# A minibinder against a DnaA N-terminal domain

The starting design was a 90-residue helical minibinder that lay across its target with an N-terminal loop and two helices. The target was a DnaA N-terminal domain-containing protein from candidate-phyla bacteria. Nothing was measured: all structures and binding effects here were computed.

Target sequence: MNSEELWQAVLAQLQLSLSPASFTTWFKNTKISSLEKNTAIISVPNSFVKEWLEQKYTKTILKILHSLNEDIKEIRYEIKSVKKEEKSRETLLF

Starting binder: NNNSSSLLFSDEPLSKAGVKELLEFLPDILKLVDVIKGNTIEDLEDFLELMERFRVKLRQRPSPKTDEGIAEAERFRAVVLEEYERRKAQ

Computed backbone of the complex, before any changes:
């Protein structure tokens, strides 16, 4: 399972347990930017999303990731602004 | 600045860059007012906590912009609280 497929599977599971507002707030514009040996590096859109995921969702995300790829033991976050490209992609869905 | 340590969950004031980033993020949250009725009780509690943490951080750097941000956060919080109380009464 590549990183894009893996992250979509994580998002699908989170979407089942979260409301649309929470899912959109915290997980819109997120992706796995790289899979290192035991670490998934997750790209997030700003510092507040990063901190909120660290405090509220890291254990949940890691549990799901590990269930899909048992080699993953750790999550790290990096901040990448993707507003214009994600905005265009969302517009195309309509 | 995009400092990853303890922005909302510490007692330390945000930097000026941190306040600017907060004020840029706040509108994305405020847009959720139209869909707040679809949220769970737990989500409503999270949004109440988030708005309180934003308010505290903005108050630590008084300005016309942060005063406006506080007012917006308080209005959003009132809508969330009304829905929260409505659900508790059911």
């Amino acid at each position: 399972m590549n990183s894009e497929e893996l992250w979509q599977a994580v998002l699908a599971q989170l979407q089942l347990s979260l409301s649309p507002a929470s899912f959109t707030t915290w997980f819109k514009n997120t992706k796995i930017s790289s899979l290192e040996k035991n670490t998934a590096i997750i790209s997030v859109p700003n510092s507040f999303v990063k901190e909120w995921l660290e405090q509220k969702y890291t254990k949940t995300i890691l549990k799901i990731l590990h269930s899909l790829n048992e080699d993953i033991k750790e999550i790290r976050y990096e901040i990448k602004s993707v507003k214009k490209e994600e905005k265009s992609r969302e517009t195309l869905l309509f | 600045n995009n400092n990853s340590s303890s922005l909302l969950f510490s007692d330390e004031p945000l930097s000026k860059a941190g306040v600017k980033e907060l004020l840029e993020f706040l509108p994305d949250i405020l847009k959720l007012v139209d869909v707040i009725k679809g949220n769970t009780i737990e989500d409503l509690e999270d949004f109440l906590e988030l708005m309180e943490r934003f308010r505290v951080k903005l108050r630590q750097r008084p300005s016309p912009k942060t005063d406006e941000g506080i007012a917006e956060a308080e209005r959003f919080r009132a809508v969330v609280l009304e829905e929260y109380e409505r659900r508790k009464a059911q």

The binder's loop bonded through its backbone to target Glu51, helix 1 covered target Phe48, and helix 2 ran from target Ser19 to Trp52 and Lys56. Each trial altered the incumbent, the best binder so far.

## Across the binding face

Trial 1 combined N1H, D43N and L50F. Binder Asn1 had no steady contact, Asp43 hydrogen-bonded to target Ser19 and Ser22, and Leu50 lay against target Trp26 and Trp52. Predicted binding was far weaker than the incumbent's. No reliable pose emerged, leaving lost charge and added bulk as possible causes.

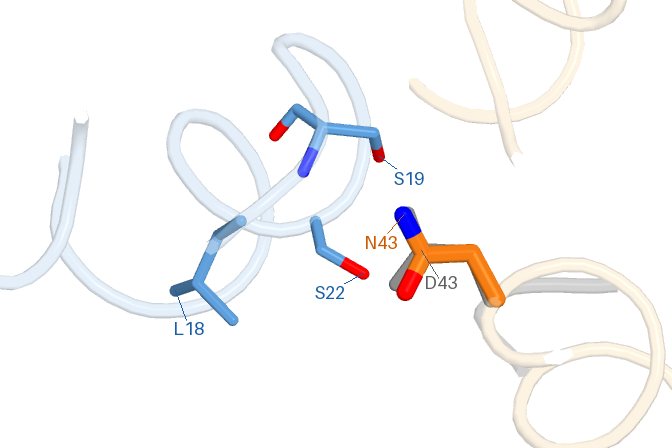
D43N overlaid on the earlier pose near target Ser19 and Ser22, with the old side chain gray, the new orange and target residues blue. Only one of the repeated predictions is pictured each time, with dashes for its possible hydrogen bonds; the description keeps to bonds found in a majority of the models.

Trial 2 made L7I, L32F and D46K, whose original residues touched target Ser47, Phe48 and Glu51, target Ala21, and target Trp52, respectively. The model said the interface weakened greatly. The binder could not be placed with confidence; repulsion between its new lysine and target Lys56 may have contributed.

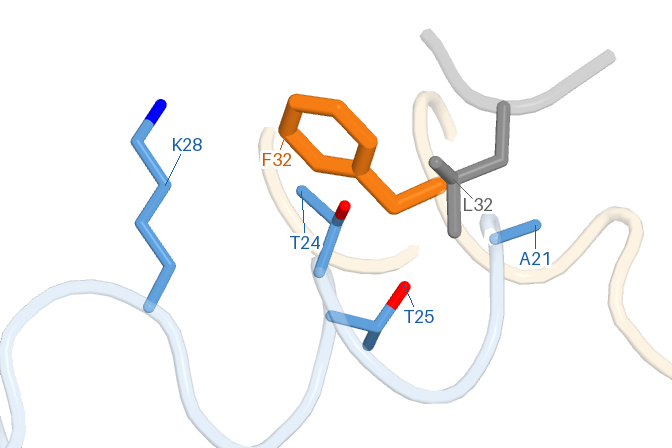
L32F beside target Ala21, Thr24 and Thr25.

Trial 3 brought F9I, L14Y, F25V and D43Q. Binder Phe9 lay along target Glu51, Trp52, Gln55 and Lys56, Leu14 met target Phe48, and Phe25 met target Trp26, Phe48 and Val49. Binder Asp43 held the target serines. The result was a steep predicted decline, without a dependable pose. Removing both rings plausibly cost hydrophobic surface.

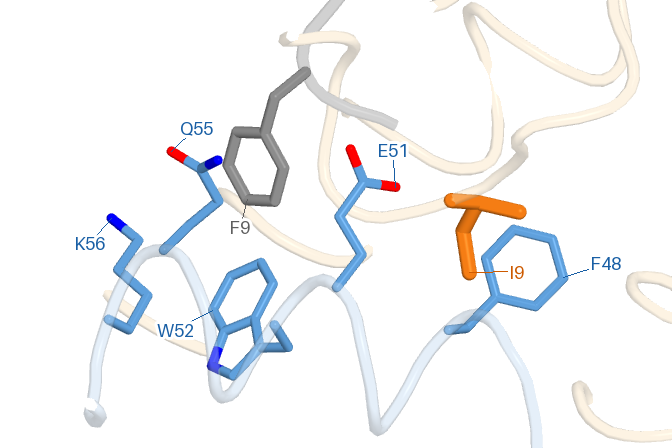
F9I overlaid on the earlier pose by target Glu51, Trp52 and Gln55.

Trial 4 tried S4E, E21Q, L22F and V35I. Binder Ser4 was free, Glu21 bonded to target Ser47, Leu22 touched target Phe48, and Val35 grazed target Ala21. Predicted affinity fell. Binder Gln21 lost the bond to the target backbone, Phe22 kept its partner, and Ile35 reached target Ala21 more firmly. No single cause stood out.

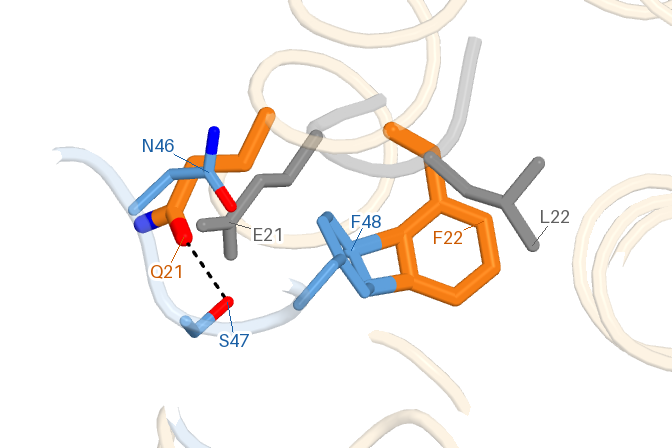
E21Q and L22F near target Ser47 and Phe48.

Trial 5 combined F25L, T40Y and E49V. Binder Phe25 sat in the target's aromatic patch, Thr40 was free, and Glu49 formed a salt bridge with target Lys56. The modelled complex was looser. The pose moved, binder Leu25 kept only target Phe48, and Val49 lost the bridge. Binder Tyr40 reached target Ser19, apparently too little to compensate.

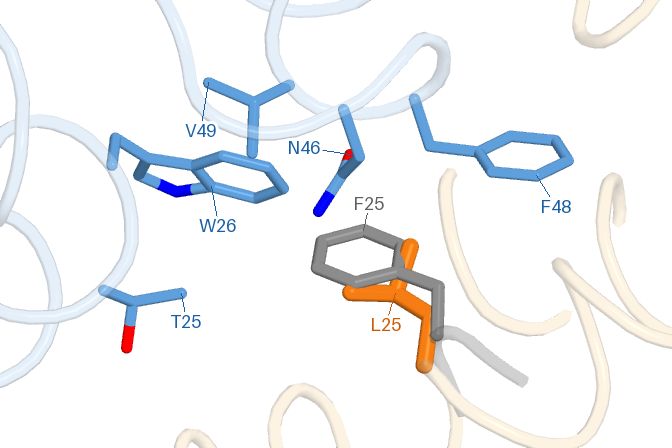
F25L among target Trp26, Phe48 and Val49.

## Facing target residues 19 to 28

Trial 6 made D43E alone, at the aspartate bonded to target Ser19 and Ser22. Predicted binding improved greatly, and this became the incumbent. The glutamate kept those bonds, added one to the backbone of target Ser19 and nestled against that residue. Its extra methylene probably let the carboxylate reach the start of the target helix, where negative charge is generally welcome.

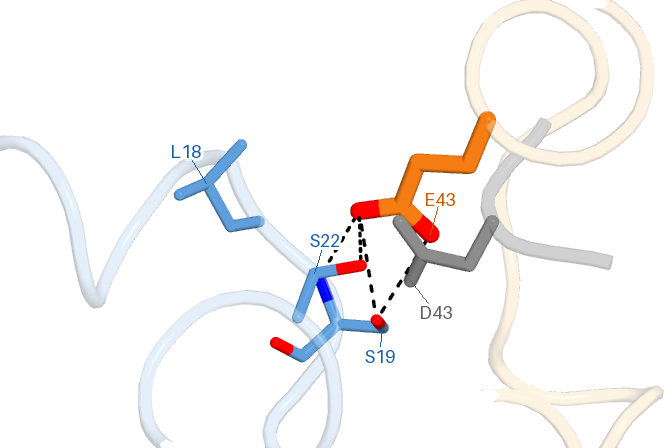
D43E beside target Leu18, Ser19 and Ser22.

Trial 7 made D28E, lengthening an aspartate that brushed target Thr25. Computed binding strength was far below the incumbent's. Binder Glu28 gained a salt bridge to target Lys28, but binder Leu32 left target Ser22, Thr25 and Trp26 for Ala21. An exposed ion pair was probably a poor exchange for that packing.

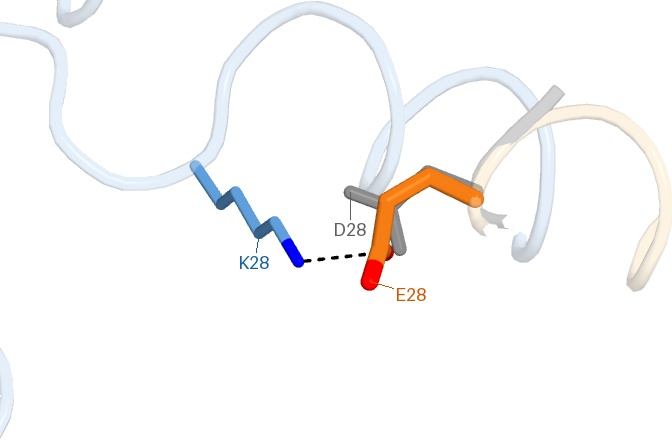
D28E and target Lys28.

Trial 8 brought F9Y, E24K, F25I and L50M. Binder Phe9 lay along target Glu51, Trp52 and Gln55, Glu24 was free, and Phe25 and Leu50 shared target Trp26 and Phe48. The model indicated a much weaker interface and gave no trustworthy pose. Disturbed aromatic packing was a plausible, unisolated cause.

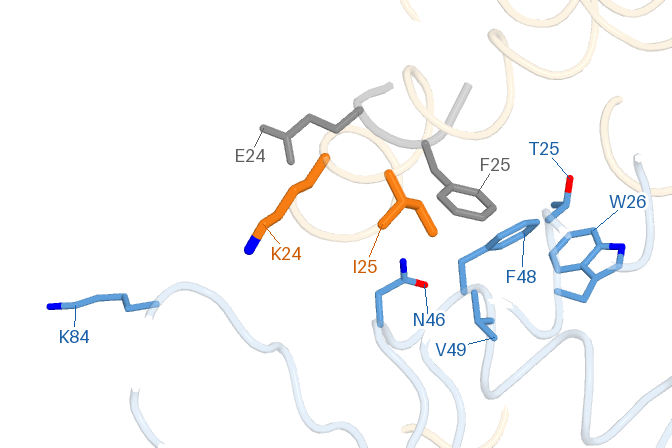
F25I and E24K, with target Trp26, Phe48 and Val49.

Trial 9 tried S6N, S10L, E21K and L32F. Binder Ser6 and Glu21 bonded to target Glu51 and Ser47 respectively, Ser10 was free, and Leu32 touched target Ser22, Thr25 and Trp26. A large predicted decline followed, and placement was uncertain. As in trial 2, a ring at binder position 32 may have been too bulky.

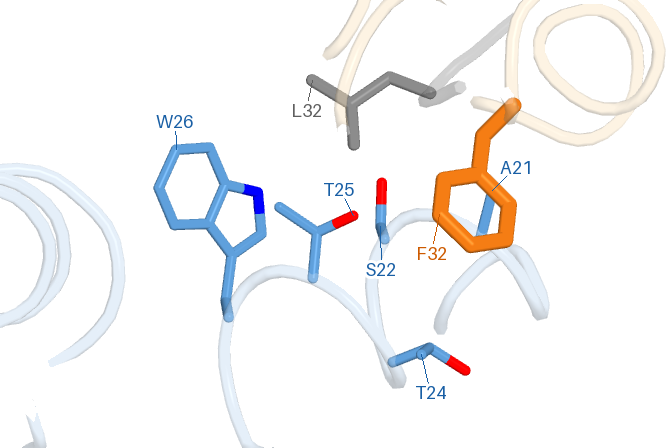
L32F overlaid on the earlier pose near target Ser22, Thr25 and Trp26.

Trial 10 combined S4N, V35L and N39T. Binder Ser4 grazed target Lys50, Val35 had no steady partner, and Asn39 bonded to target Ser19. Predicted affinity rose, and all three were carried forward. In a shifted pose, binder Leu35 covered target Pro20 and Ala21, Thr39 rested on target Ser19, and Asn4 stayed marginal. Covering that small nonpolar patch may have helped, though the substitutions were not separated.

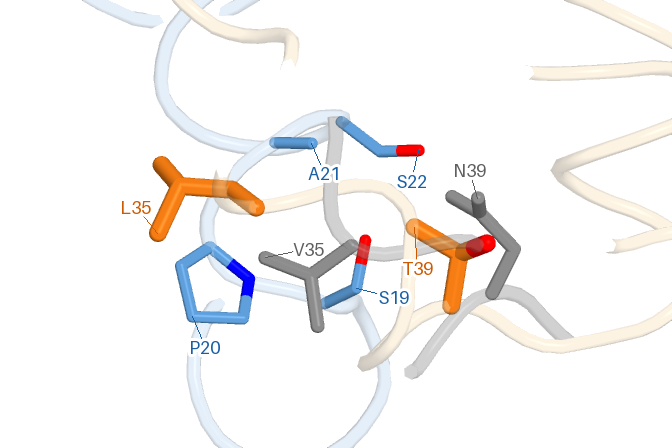
N39T and V35L by target Ser19, Pro20 and Ala21.

## Around target Ser47, Phe48 and Glu51

Trial 11 made S5G, G18F, P27A and R87K. Binder Ser5 and Gly18 skimmed target Glu51 and Phe48 respectively; the other two had no steady contact. The modelled complex was tighter and became the incumbent. Binder Phe18 now met target Ser47, while Gly5 stayed peripheral. Replacing glycine and proline may also have steadied helix 1, but credit could not be assigned.

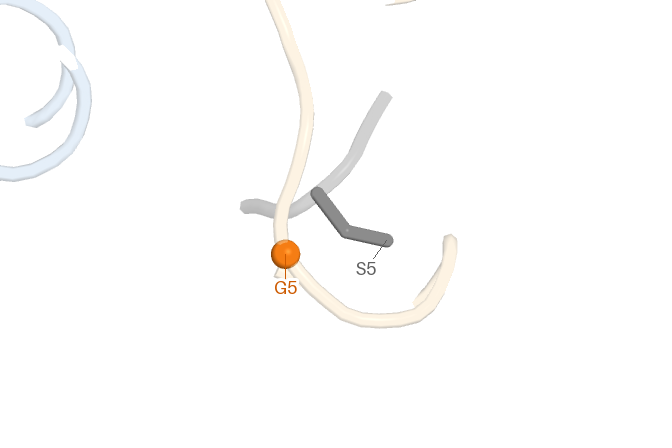
S5G, with no target residue close enough to draw.

Trial 12 made L22Y, at a leucine resting on target Phe48. Predicted binding deteriorated. The tyrosine kept that contact, but binder Leu14 lost it and Phe18 left target Ser47. A ring here probably crowded its neighbors, which would also fit L22F in trial 4.

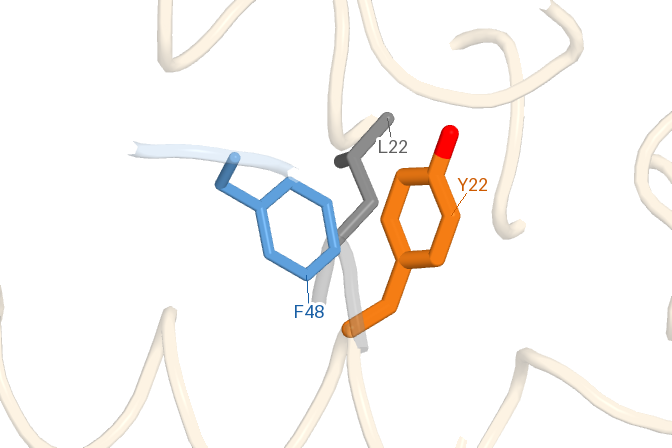
L22Y against target Phe48.

Trial 13 tried F18Q, E21V and E52D. Binder Phe18 touched target Ser47, Glu21 bonded to it and touched target Asn46 and Phe48, and Glu52 was free. Computed binding seemed level with the incumbent, which stayed. Binder Gln18 only grazed target Phe48, and Val21 kept target Asn46 and Phe48. Neither the ring nor the hydrogen bonds looked essential.

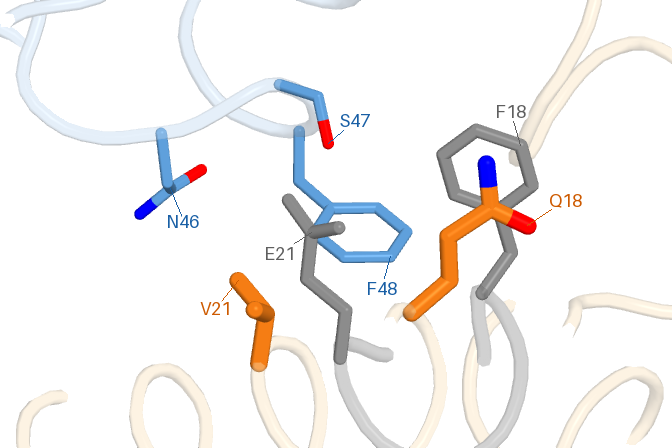
E21V and F18Q near target Asn46, Ser47 and Phe48.

Trial 14 paired E21V, at that same glutamate, with L30V, D34P and L50A. Binder Leu30 and Asp34 had no steady contacts, and Leu50 touched target Trp26 and Trp52. The model left the interface about as strong, so the incumbent remained. Binder Val21 packed as before and Ala50 still reached both tryptophans, suggesting a small side chain sufficed.

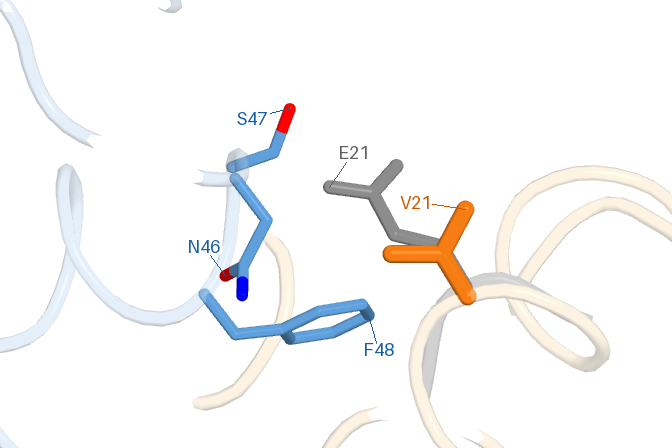
E21V by target Asn46, Ser47 and Phe48.

Trial 15 brought S6H, L7N, L8G and L32I. Binder residues 6 to 8 bonded to target Glu51, with both leucines on target Phe48; Leu32 touched target Ala21, Thr24 and Thr25. Predicted binding declined. The pose shifted, all three loop residues let go, and binder Ile32 lost target Thr25. The leucines had probably held the loop's backbone in bonding position.

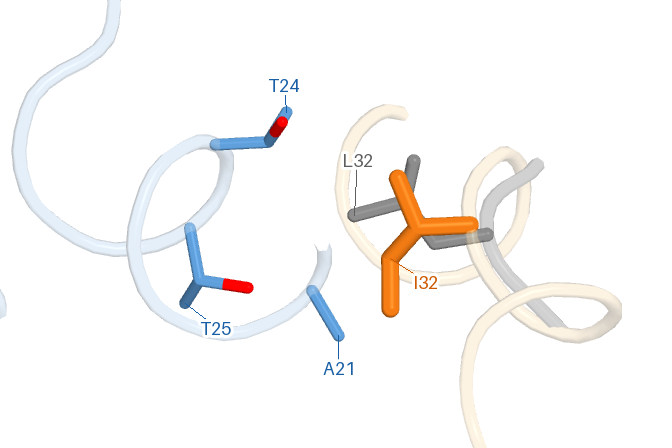
L32I near target Ala21, Thr24 and Thr25, with the old binder overlaid on the new pose.

Trial 16 made E21Y alone, replacing the glutamate bonded to target Ser47. Predicted affinity was essentially unchanged, and the incumbent stood. The tyrosine merely brushed target Phe48, while binder Phe18 moved onto it. The glutamate's bonds evidently added little, perhaps because water competes for them.

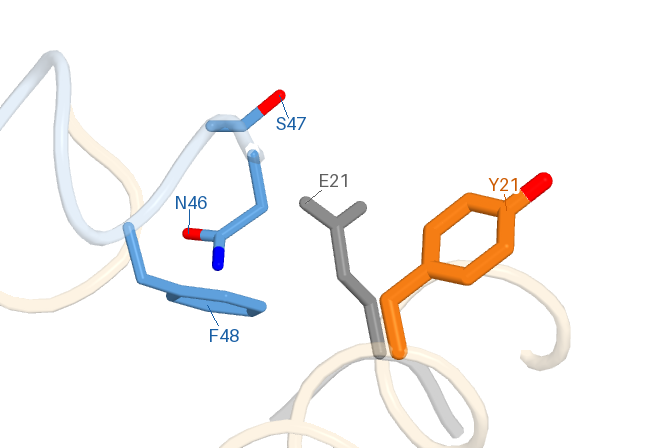
E21Y near target Ser47 and Phe48.

Trial 17 combined L14F, E21R, E49Q and R53K. Binder Leu14 touched target Phe48, Glu21 bonded to target Ser47, Glu49 bridged to target Lys56, and Arg53 grazed target Trp52. The modelled complex was looser. Binder Phe14 and Lys53 had no steady contact, Arg21 hardly reached target Phe48, and Gln49 kept only a hydrogen bond to target Lys56. Lost packing and charge pairing could both have mattered.

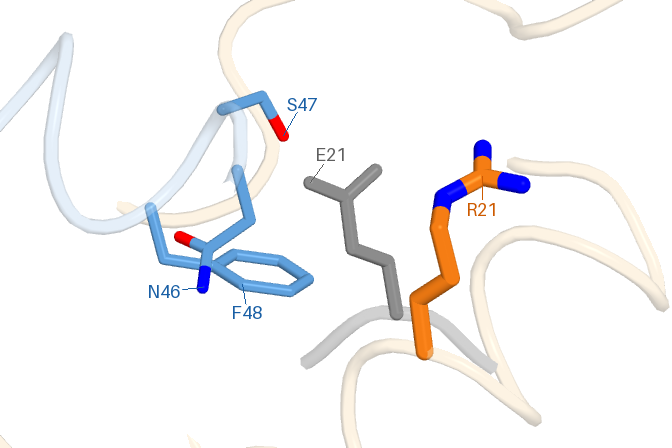
E21R near target Ser47 and Phe48.

## The loop after helix 1

Trial 18 made G38F, at a glycine just touching target Ser19. Predicted binding remained comparable, and the incumbent was kept. The ring only skimmed target Ser19 and Pro20, probably burying little surface.

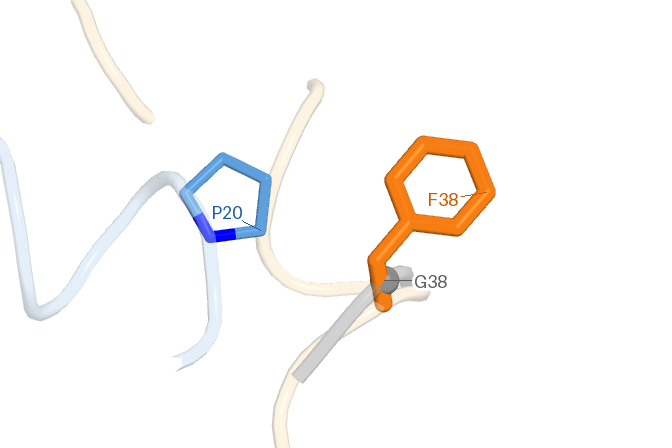
G38F beside target Pro20.

## What this target wants

The best design was trial 11's, carrying S4N, S5G, G18F, P27A, V35L, N39T, D43E and R87K. It had a confidently modelled interface and far better predicted binding than the start.

Final binder: NNNNGSLLFSDEPLSKAFVKELLEFLADILKLVDLIKGTTIEELEDFLELMERFRVKLRQRPSPKTDEGIAEAERFRAVVLEEYERKKAQ

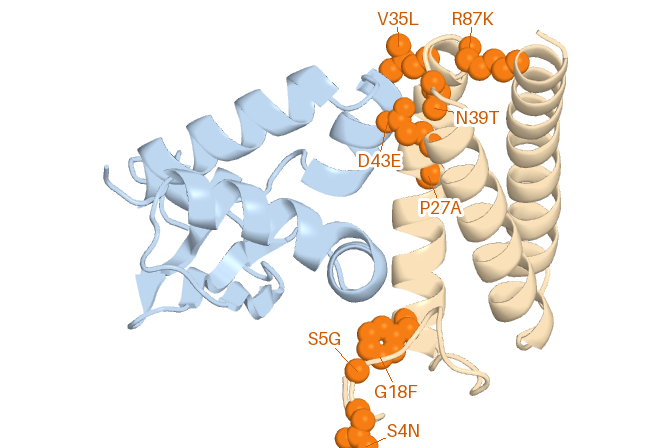
The final complex, with the target pale blue, the binder pale orange and substituted side chains as orange spheres.

The predictions most clearly favored glutamate at binder position 43, bonding to target Ser19 and Ser22. They also favored hydrophobic cover for target Trp26, Phe48 and Trp52: leucines at binder positions 7, 8, 14 and 22 and phenylalanines at 9 and 25, with the loop backbone held against target Glu51. Binder Leu32 and Leu35 suited the surface from target Pro20 to Thr25, and an acid at 49 suited target Lys56. Apart from positions 43 and 22, that evidence came from combined substitutions.

Binder positions 18, 21 and 38 appeared tolerant, and 50 accepted alanine. The predictions argued against tyrosine at 22 and glutamate at 28 and, less directly, against stripping the loop's leucines, shrinking Phe25 or placing a ring at 32.